Client: My target is a VapC9 PIN-like domain-containing protein from a Thermoproteota archaeon: MRSGKLLIIDSSLLMAIAEKRGLSLDRLFEDTLYKFELATTSSVLNELKKMASSKGGKALKARAALSIAEKLRIVDSVTEDVDTDVIEVAAKLRGIVATCDLELRRKAMRRGVPTLFLRSRKRLMVNSPVGGYLP

The starting binder is this nanobody: QVQLQESGGGLVQPGGSLRLSCAASGSISDSAVLGWYRQAPGKQREPVAISPDPSKTFYAEPVKGRFTISRDNAQNKVYLQMNSLKPEDTAVYYCWLIRLRRLEKSWGQGTQVTVSS

Where do they meet?

Consultant: At a mostly helical site spanning target residues I17 to E30 and L60 to L72, with I9 and L38 on strands. Numbering is sequential along each chain, not by an antibody scheme. All structures and binding effects here are computed, so experiments might show otherwise.

Client: The binder's L100, in CDR3, rests against target K71. Does L100->I disrupt association with the target?

Consultant: No, predicted association is promoted, and this candidate becomes the incumbent, the design that further changes build on. I100 touches target I68 as well as K71. Isoleucine branches closer to the backbone than leucine, which may fit this helix surface better.

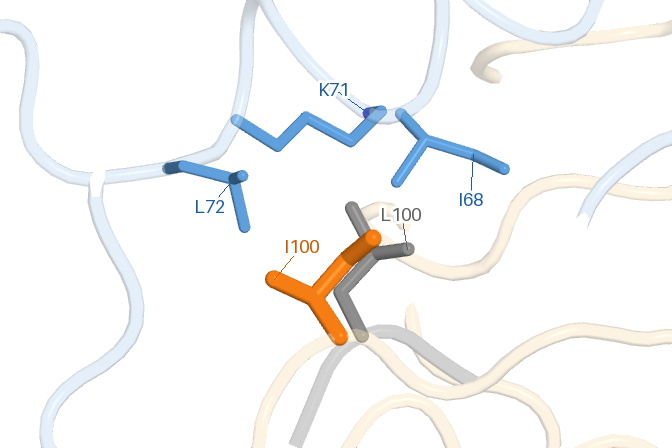
L100->I beside target I68, K71 and L72, with the old side chain gray, the new one orange and target residues blue. Here and below, any dashes link polar atoms that lie close in one sampled model; a bond that most other predictions lack is treated as absent in the text.

Client: The binder's F58, in CDR2, lies against target R63, while R101, in CDR3, grazes target L38. How do F58->Q and R101->M together alter recognition?

Consultant: Predicted recognition worsens sharply, and the incumbent stays. No reliable bound arrangement emerges. Losing a flat ring against arginine is a plausible cause, though this pair cannot separate the two changes.

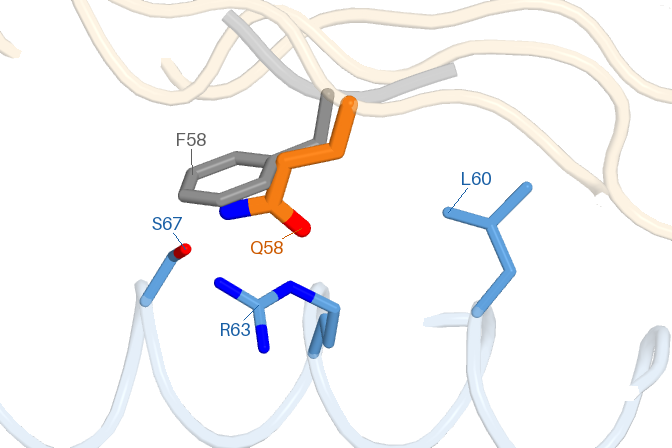
F58->Q with target L60, R63 and S67.

Client: In CDR2, the binder's P52 touches target S67 and hydrogen-bonds through its backbone to target K71, while F58 meets target R63. I'd welcome your opinion on whether P52->L with F58->L pushes affinity up or down.

Consultant: Down, and far below the incumbent, in the prediction. This candidate cannot be placed on the target with confidence. The ring at 58 is again missing, but a bulkier residue at 52 could also interfere.

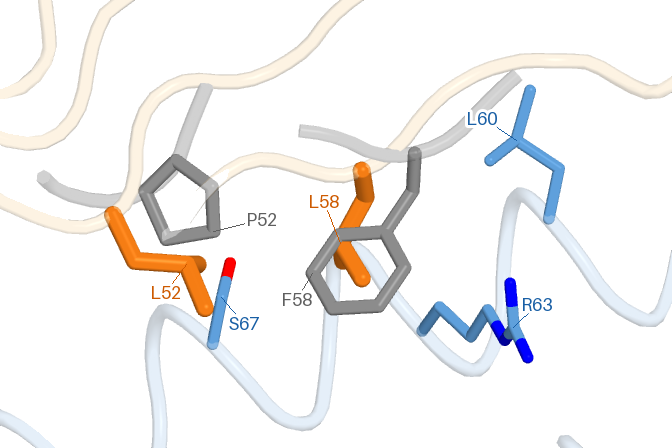
P52->L and F58->L with target L60, R63 and S67.

Client: Could you briefly describe how F58->L alone, replacing the ring against target R63, fares compared with the incumbent?

Consultant: It is predicted to fare far worse, with no dependable pose, so this change is enough to do the damage. Leucine is hydrophobic too, which suggests that the position needs an aromatic face against the arginine.

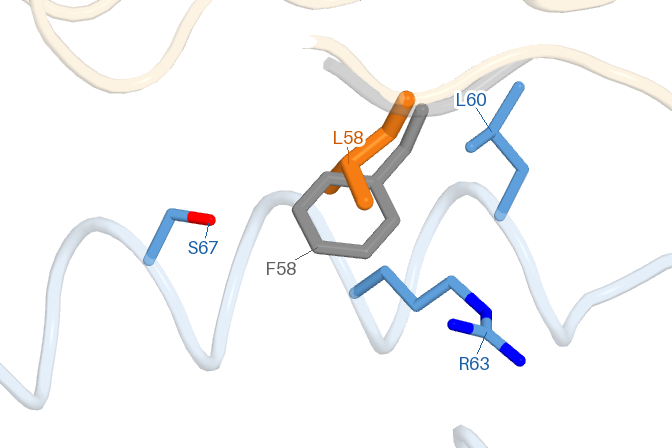
F58->L with target L60, R63 and S67.

Client: The binder's S31, in CDR1, and P52 both make backbone hydrogen bonds to target K71, and P52 also touches target S67. Would a candidate with S31->N and P52->A bind better or worse than the incumbent?

Consultant: Better, by prediction, and both changes carry forward. The backbone bonds persist, the contact from 52 to target S67 goes, and binder I98 now reaches target I17. Replacing the rigid proline may let the binder settle differently, but neither change can take the credit alone.

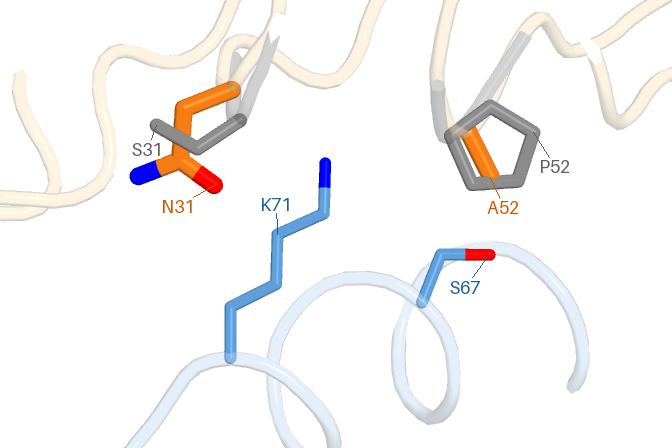
P52->A and S31->N with target S67 and K71.

Client: The binder's I100 sits against target I68 and K71. Does I100->D disrupt association?

Consultant: Yes, modelled association is weakened, so I100 stays. D100 makes no lasting contact, and binder I98 loses target I17, although binder L103 picks up target I68 and L72. Aspartate might seem a natural partner for lysine, but this spot apparently rewards nonpolar packing, perhaps along the lysine's hydrocarbon stem.

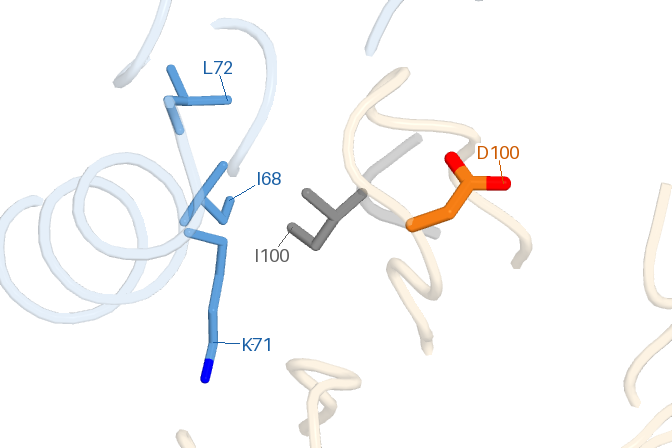
I100->D with target I68, K71 and L72.

Client: In the incumbent's CDR3, I98 touches target I17 and I68, and L103 touches target I17, L25 and L38. How do I98->V and L103->V alter recognition?

Consultant: Predicted recognition worsens, and neither is kept. V98 holds target I68 but loses I17, while V103 trades target L25 for F29. Binder N31, I50 and R102 also lose their respective contacts with target K71, R63 and F29. Shorter side chains probably fill this hydrophobic patch less well, though each change's share is unknown.

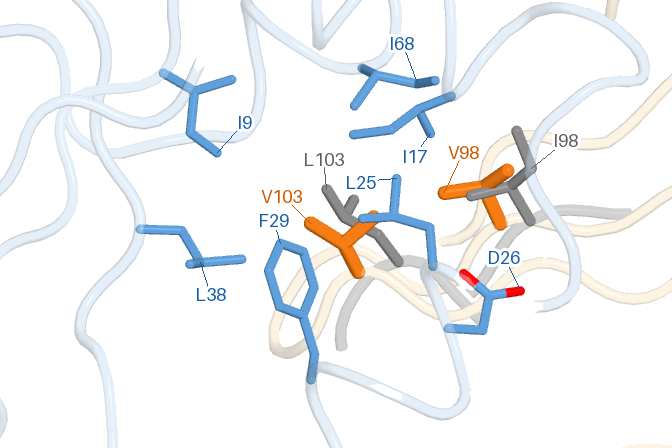
L103->V and I98->V with target residues including I17, L25, F29, L38 and I68.

Client: The binder's N31 bonds through its backbone to target K71, and Y59, in CDR2, only brushes target L60. In your opinion, do N31->D and Y59->R push affinity up or down?

Consultant: Neither direction, it seems from the prediction, so the incumbent stays. D31 keeps the bond and R59 remains peripheral. A backbone bond needs no particular side chain, which may explain the tolerance at 31.

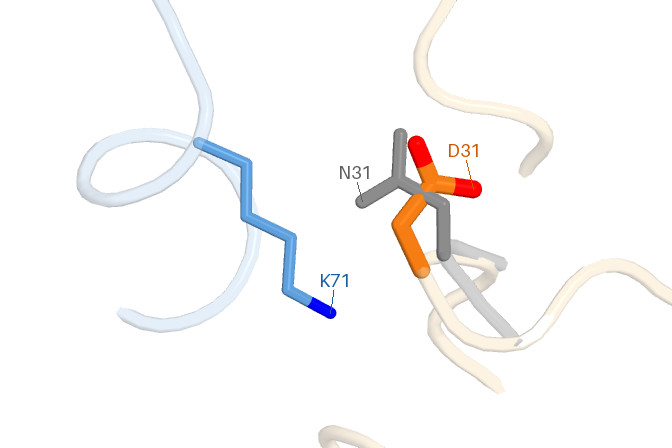
N31->D with target K71.

Client: The binder's I98 lies against target I17 and I68. How does I98->A fare compared with the incumbent?

Consultant: It fares far worse in the prediction, and no convincing complex forms. Alanine removes most of the side chain, probably leaving a gap between hydrophobic residues from the two stretches of the site.

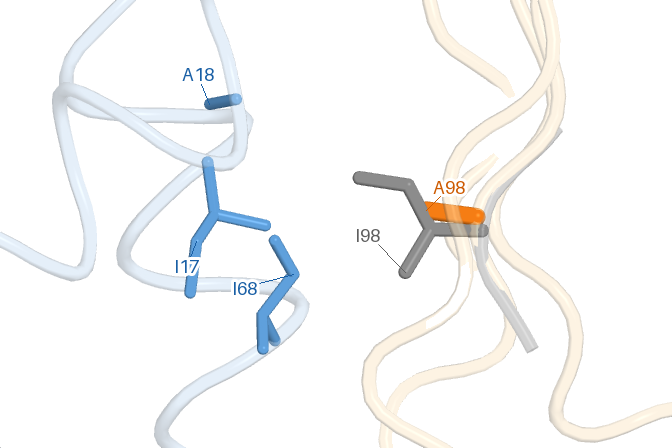
I98->A laid onto the incumbent's pose, with target I17, A18 and I68.

Client: In CDR2, the binder's I50 contacts target L60, R63 and A64, while K56 hardly reaches target E70. Would I50->V with K56->I bind better or worse than the incumbent?

Consultant: Much worse, as modelled, with no trustworthy pose to inspect. The pair trims a packing residue and removes a positive charge near a target glutamate. The lost charge, or isoleucine's effect on the loop, could matter, but the contacts don't explain so large a drop.

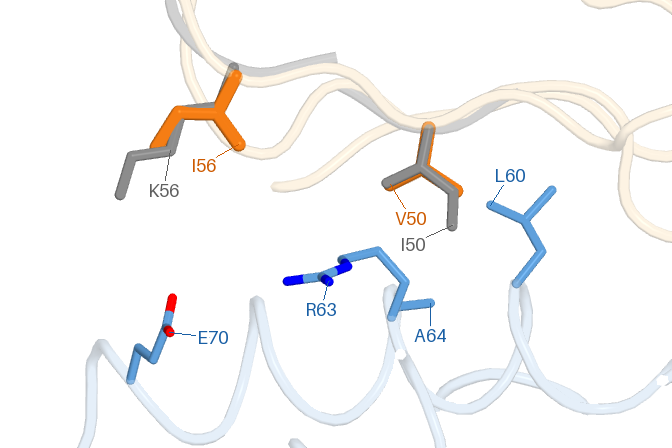
I50->V and K56->I laid onto the incumbent's pose, with target L60, R63, A64 and E70.

Client: The binder's F58 meets target R63, and K105, in CDR3, hydrogen-bonds to the backbone of target I17 and A18. Do F58->Y and K105->Q disrupt association?

Consultant: No, association is predicted to be promoted, making this the new incumbent. Y58 still lies against target R63, and Q105 bonds to the backbone of target K20 and L23. Binder Y37 gains packing with target A18, and binder W96 with target I68, while binder I50 loses target R63 and binder I98 loses target I17. Tyrosine preserves the ring, and glutamine's amide, both donor and acceptor, may suit the target loop. Either change could supply the gain.

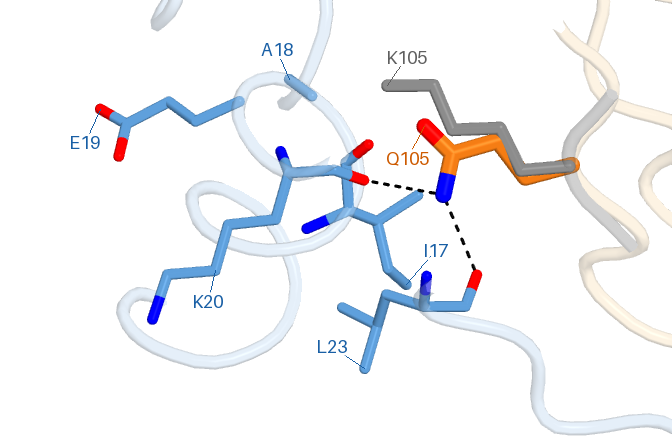
K105->Q with target I17, A18, E19, K20 and L23.

Client: The binder's R101 makes only glancing contact with target L38. How does R101->S alter recognition?

Consultant: Predicted recognition is essentially unchanged, and R101 stays. S101 skims target F29 and L38, and binder Q105 adds hydrogen bonds with target G22 and S24 without evident benefit. The side chain at 101 seems to contribute little.

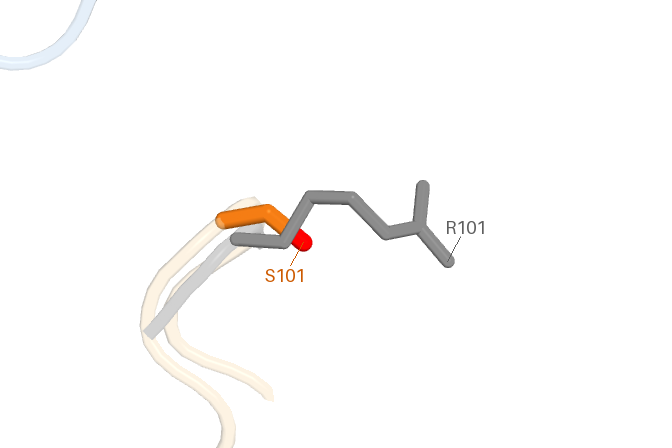
R101->S, with no target residue close enough to be drawn.

Client: In CDR1, the binder's V33 nestles against target S67, I68 and K71, while Y59 grazes target L60. What is your view on whether V33->W with Y59->L pushes affinity up or down?

Consultant: Down steeply, by prediction, with no credible docking. Tryptophan is probably too large for the space valine occupies against the helix. Position 59 tolerates arginine, making it the weaker suspect, although the changes are not separated.

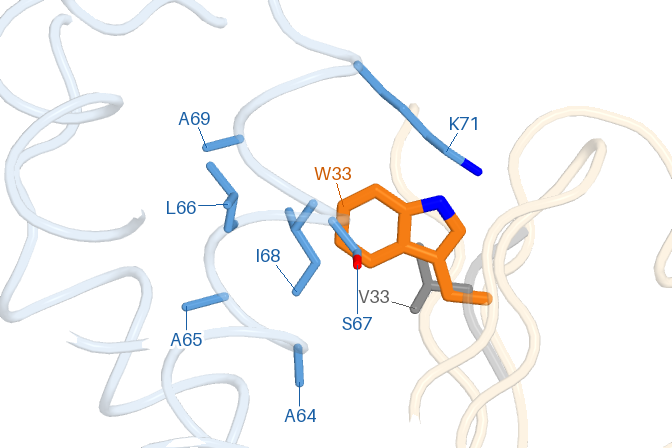
V33->W laid onto the incumbent's pose, with target residues including A64, S67, I68 and K71.

Client: The binder's D30, in CDR1, scarcely meets target K71. Could you say briefly how D30->S fares compared with the incumbent?

Consultant: It is expected to fare about equally, so D30 remains. S30 is just as marginal, suggesting that the aspartate's charge gains little from the nearby lysine.

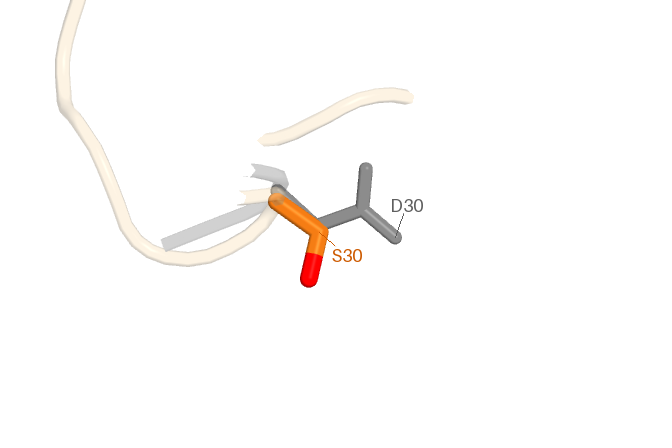
D30->S, with no target residue near enough to appear.

Client: The binder's I98 touches target I68, and Q105 bonds to the backbone of target K20 and L23. Would I98->M with Q105->Y bind better or worse than the incumbent?

Consultant: Far worse, in the prediction, and its position on the target is uncertain. Methionine lacks isoleucine's compact branched shape, and tyrosine puts a bulky ring where an amide meets the target loop. Either could spoil the fit.

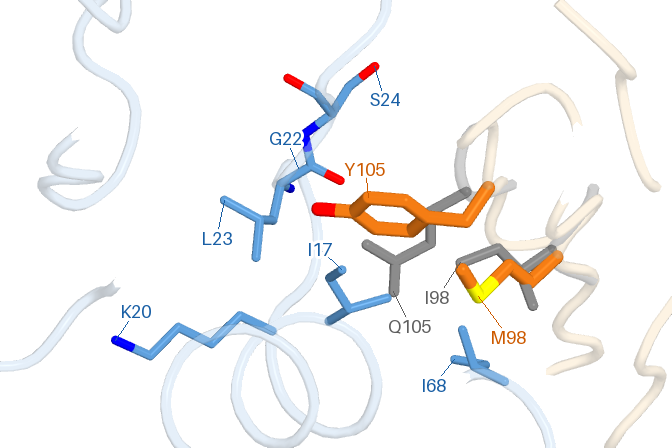
Q105->Y and I98->M laid onto the incumbent's pose, with target residues including I17, K20, L23 and I68.

Client: The binder's I50 now rests on target L60 and A64, with Y59 at the fringe of target L60. Do I50->V and Y59->V disrupt association?

Consultant: No, modelled association is about the same, and the incumbent stays. V50 keeps both contacts, and binder Q105 adds a bond to the backbone of target G22. This points toward K56->I as the trouble in the earlier pairing with I50->V, though the surrounding sequence differs.

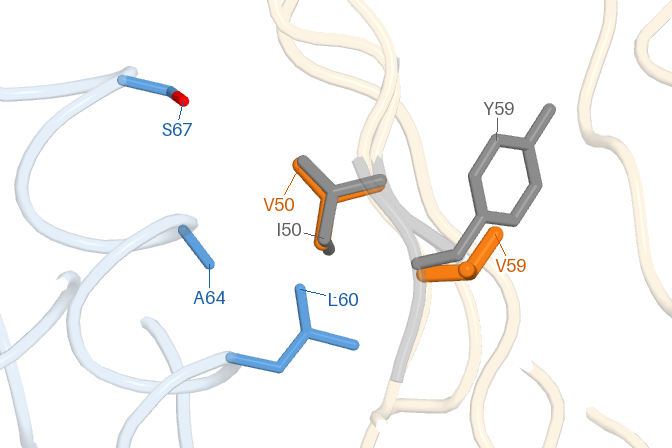
I50->V and Y59->V with target L60, A64 and S67.

Client: Which design comes out best overall?

Consultant: The one carrying L100->I, S31->N, P52->A, F58->Y and K105->Q. It is predicted to bind far better than the start, with a confidently modelled interface: QVQLQESGGGLVQPGGSLRLSCAASGSISDNAVLGWYRQAPGKQREPVAISADPSKTYYAEPVKGRFTISRDNAQNKVYLQMNSLKPEDTAVYYCWLIRIRRLEQSWGQGTQVTVSS

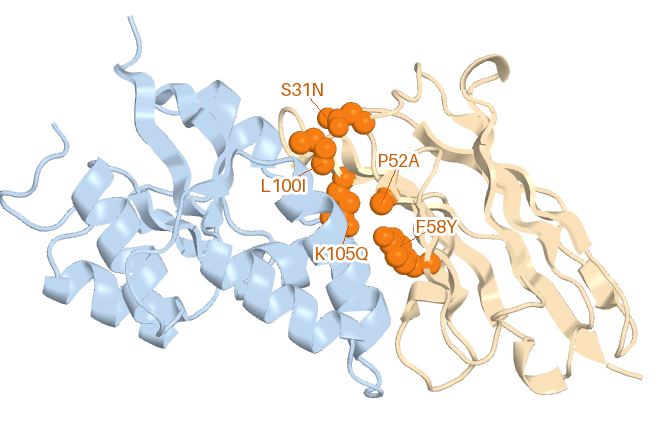
The whole final complex, with the target pale blue, the binder pale orange and side chains that differ from the start as orange spheres.

Client: What does this target want from a binder?

Consultant: The predictions favor closely fitted hydrophobic side chains around target I68, supplied by binder V33, W96, I98 and I100. Binder L103 covers target I17, L25 and L38, while isoleucine or valine at binder position 50 covers target L60 and A64. They also favor an aromatic ring at binder position 58 against target R63, and a hydrogen-bonding side chain such as glutamine at 105 for the target's loop backbone. Binder N31 and A52 hold target K71 through their backbones, and framework residues Y37, P47 and W107 extend the contact surface.

The binder's side chains at 30, 31, 59 and 101 look more forgiving. The predictions argue against removing the ring at 58, cutting 98 down to alanine or putting aspartate at 100. With less certainty, because the evidence comes from paired changes, they also discourage bulky rings at 33 or 105, isoleucine in place of K56, and shortening 98 and 103 together.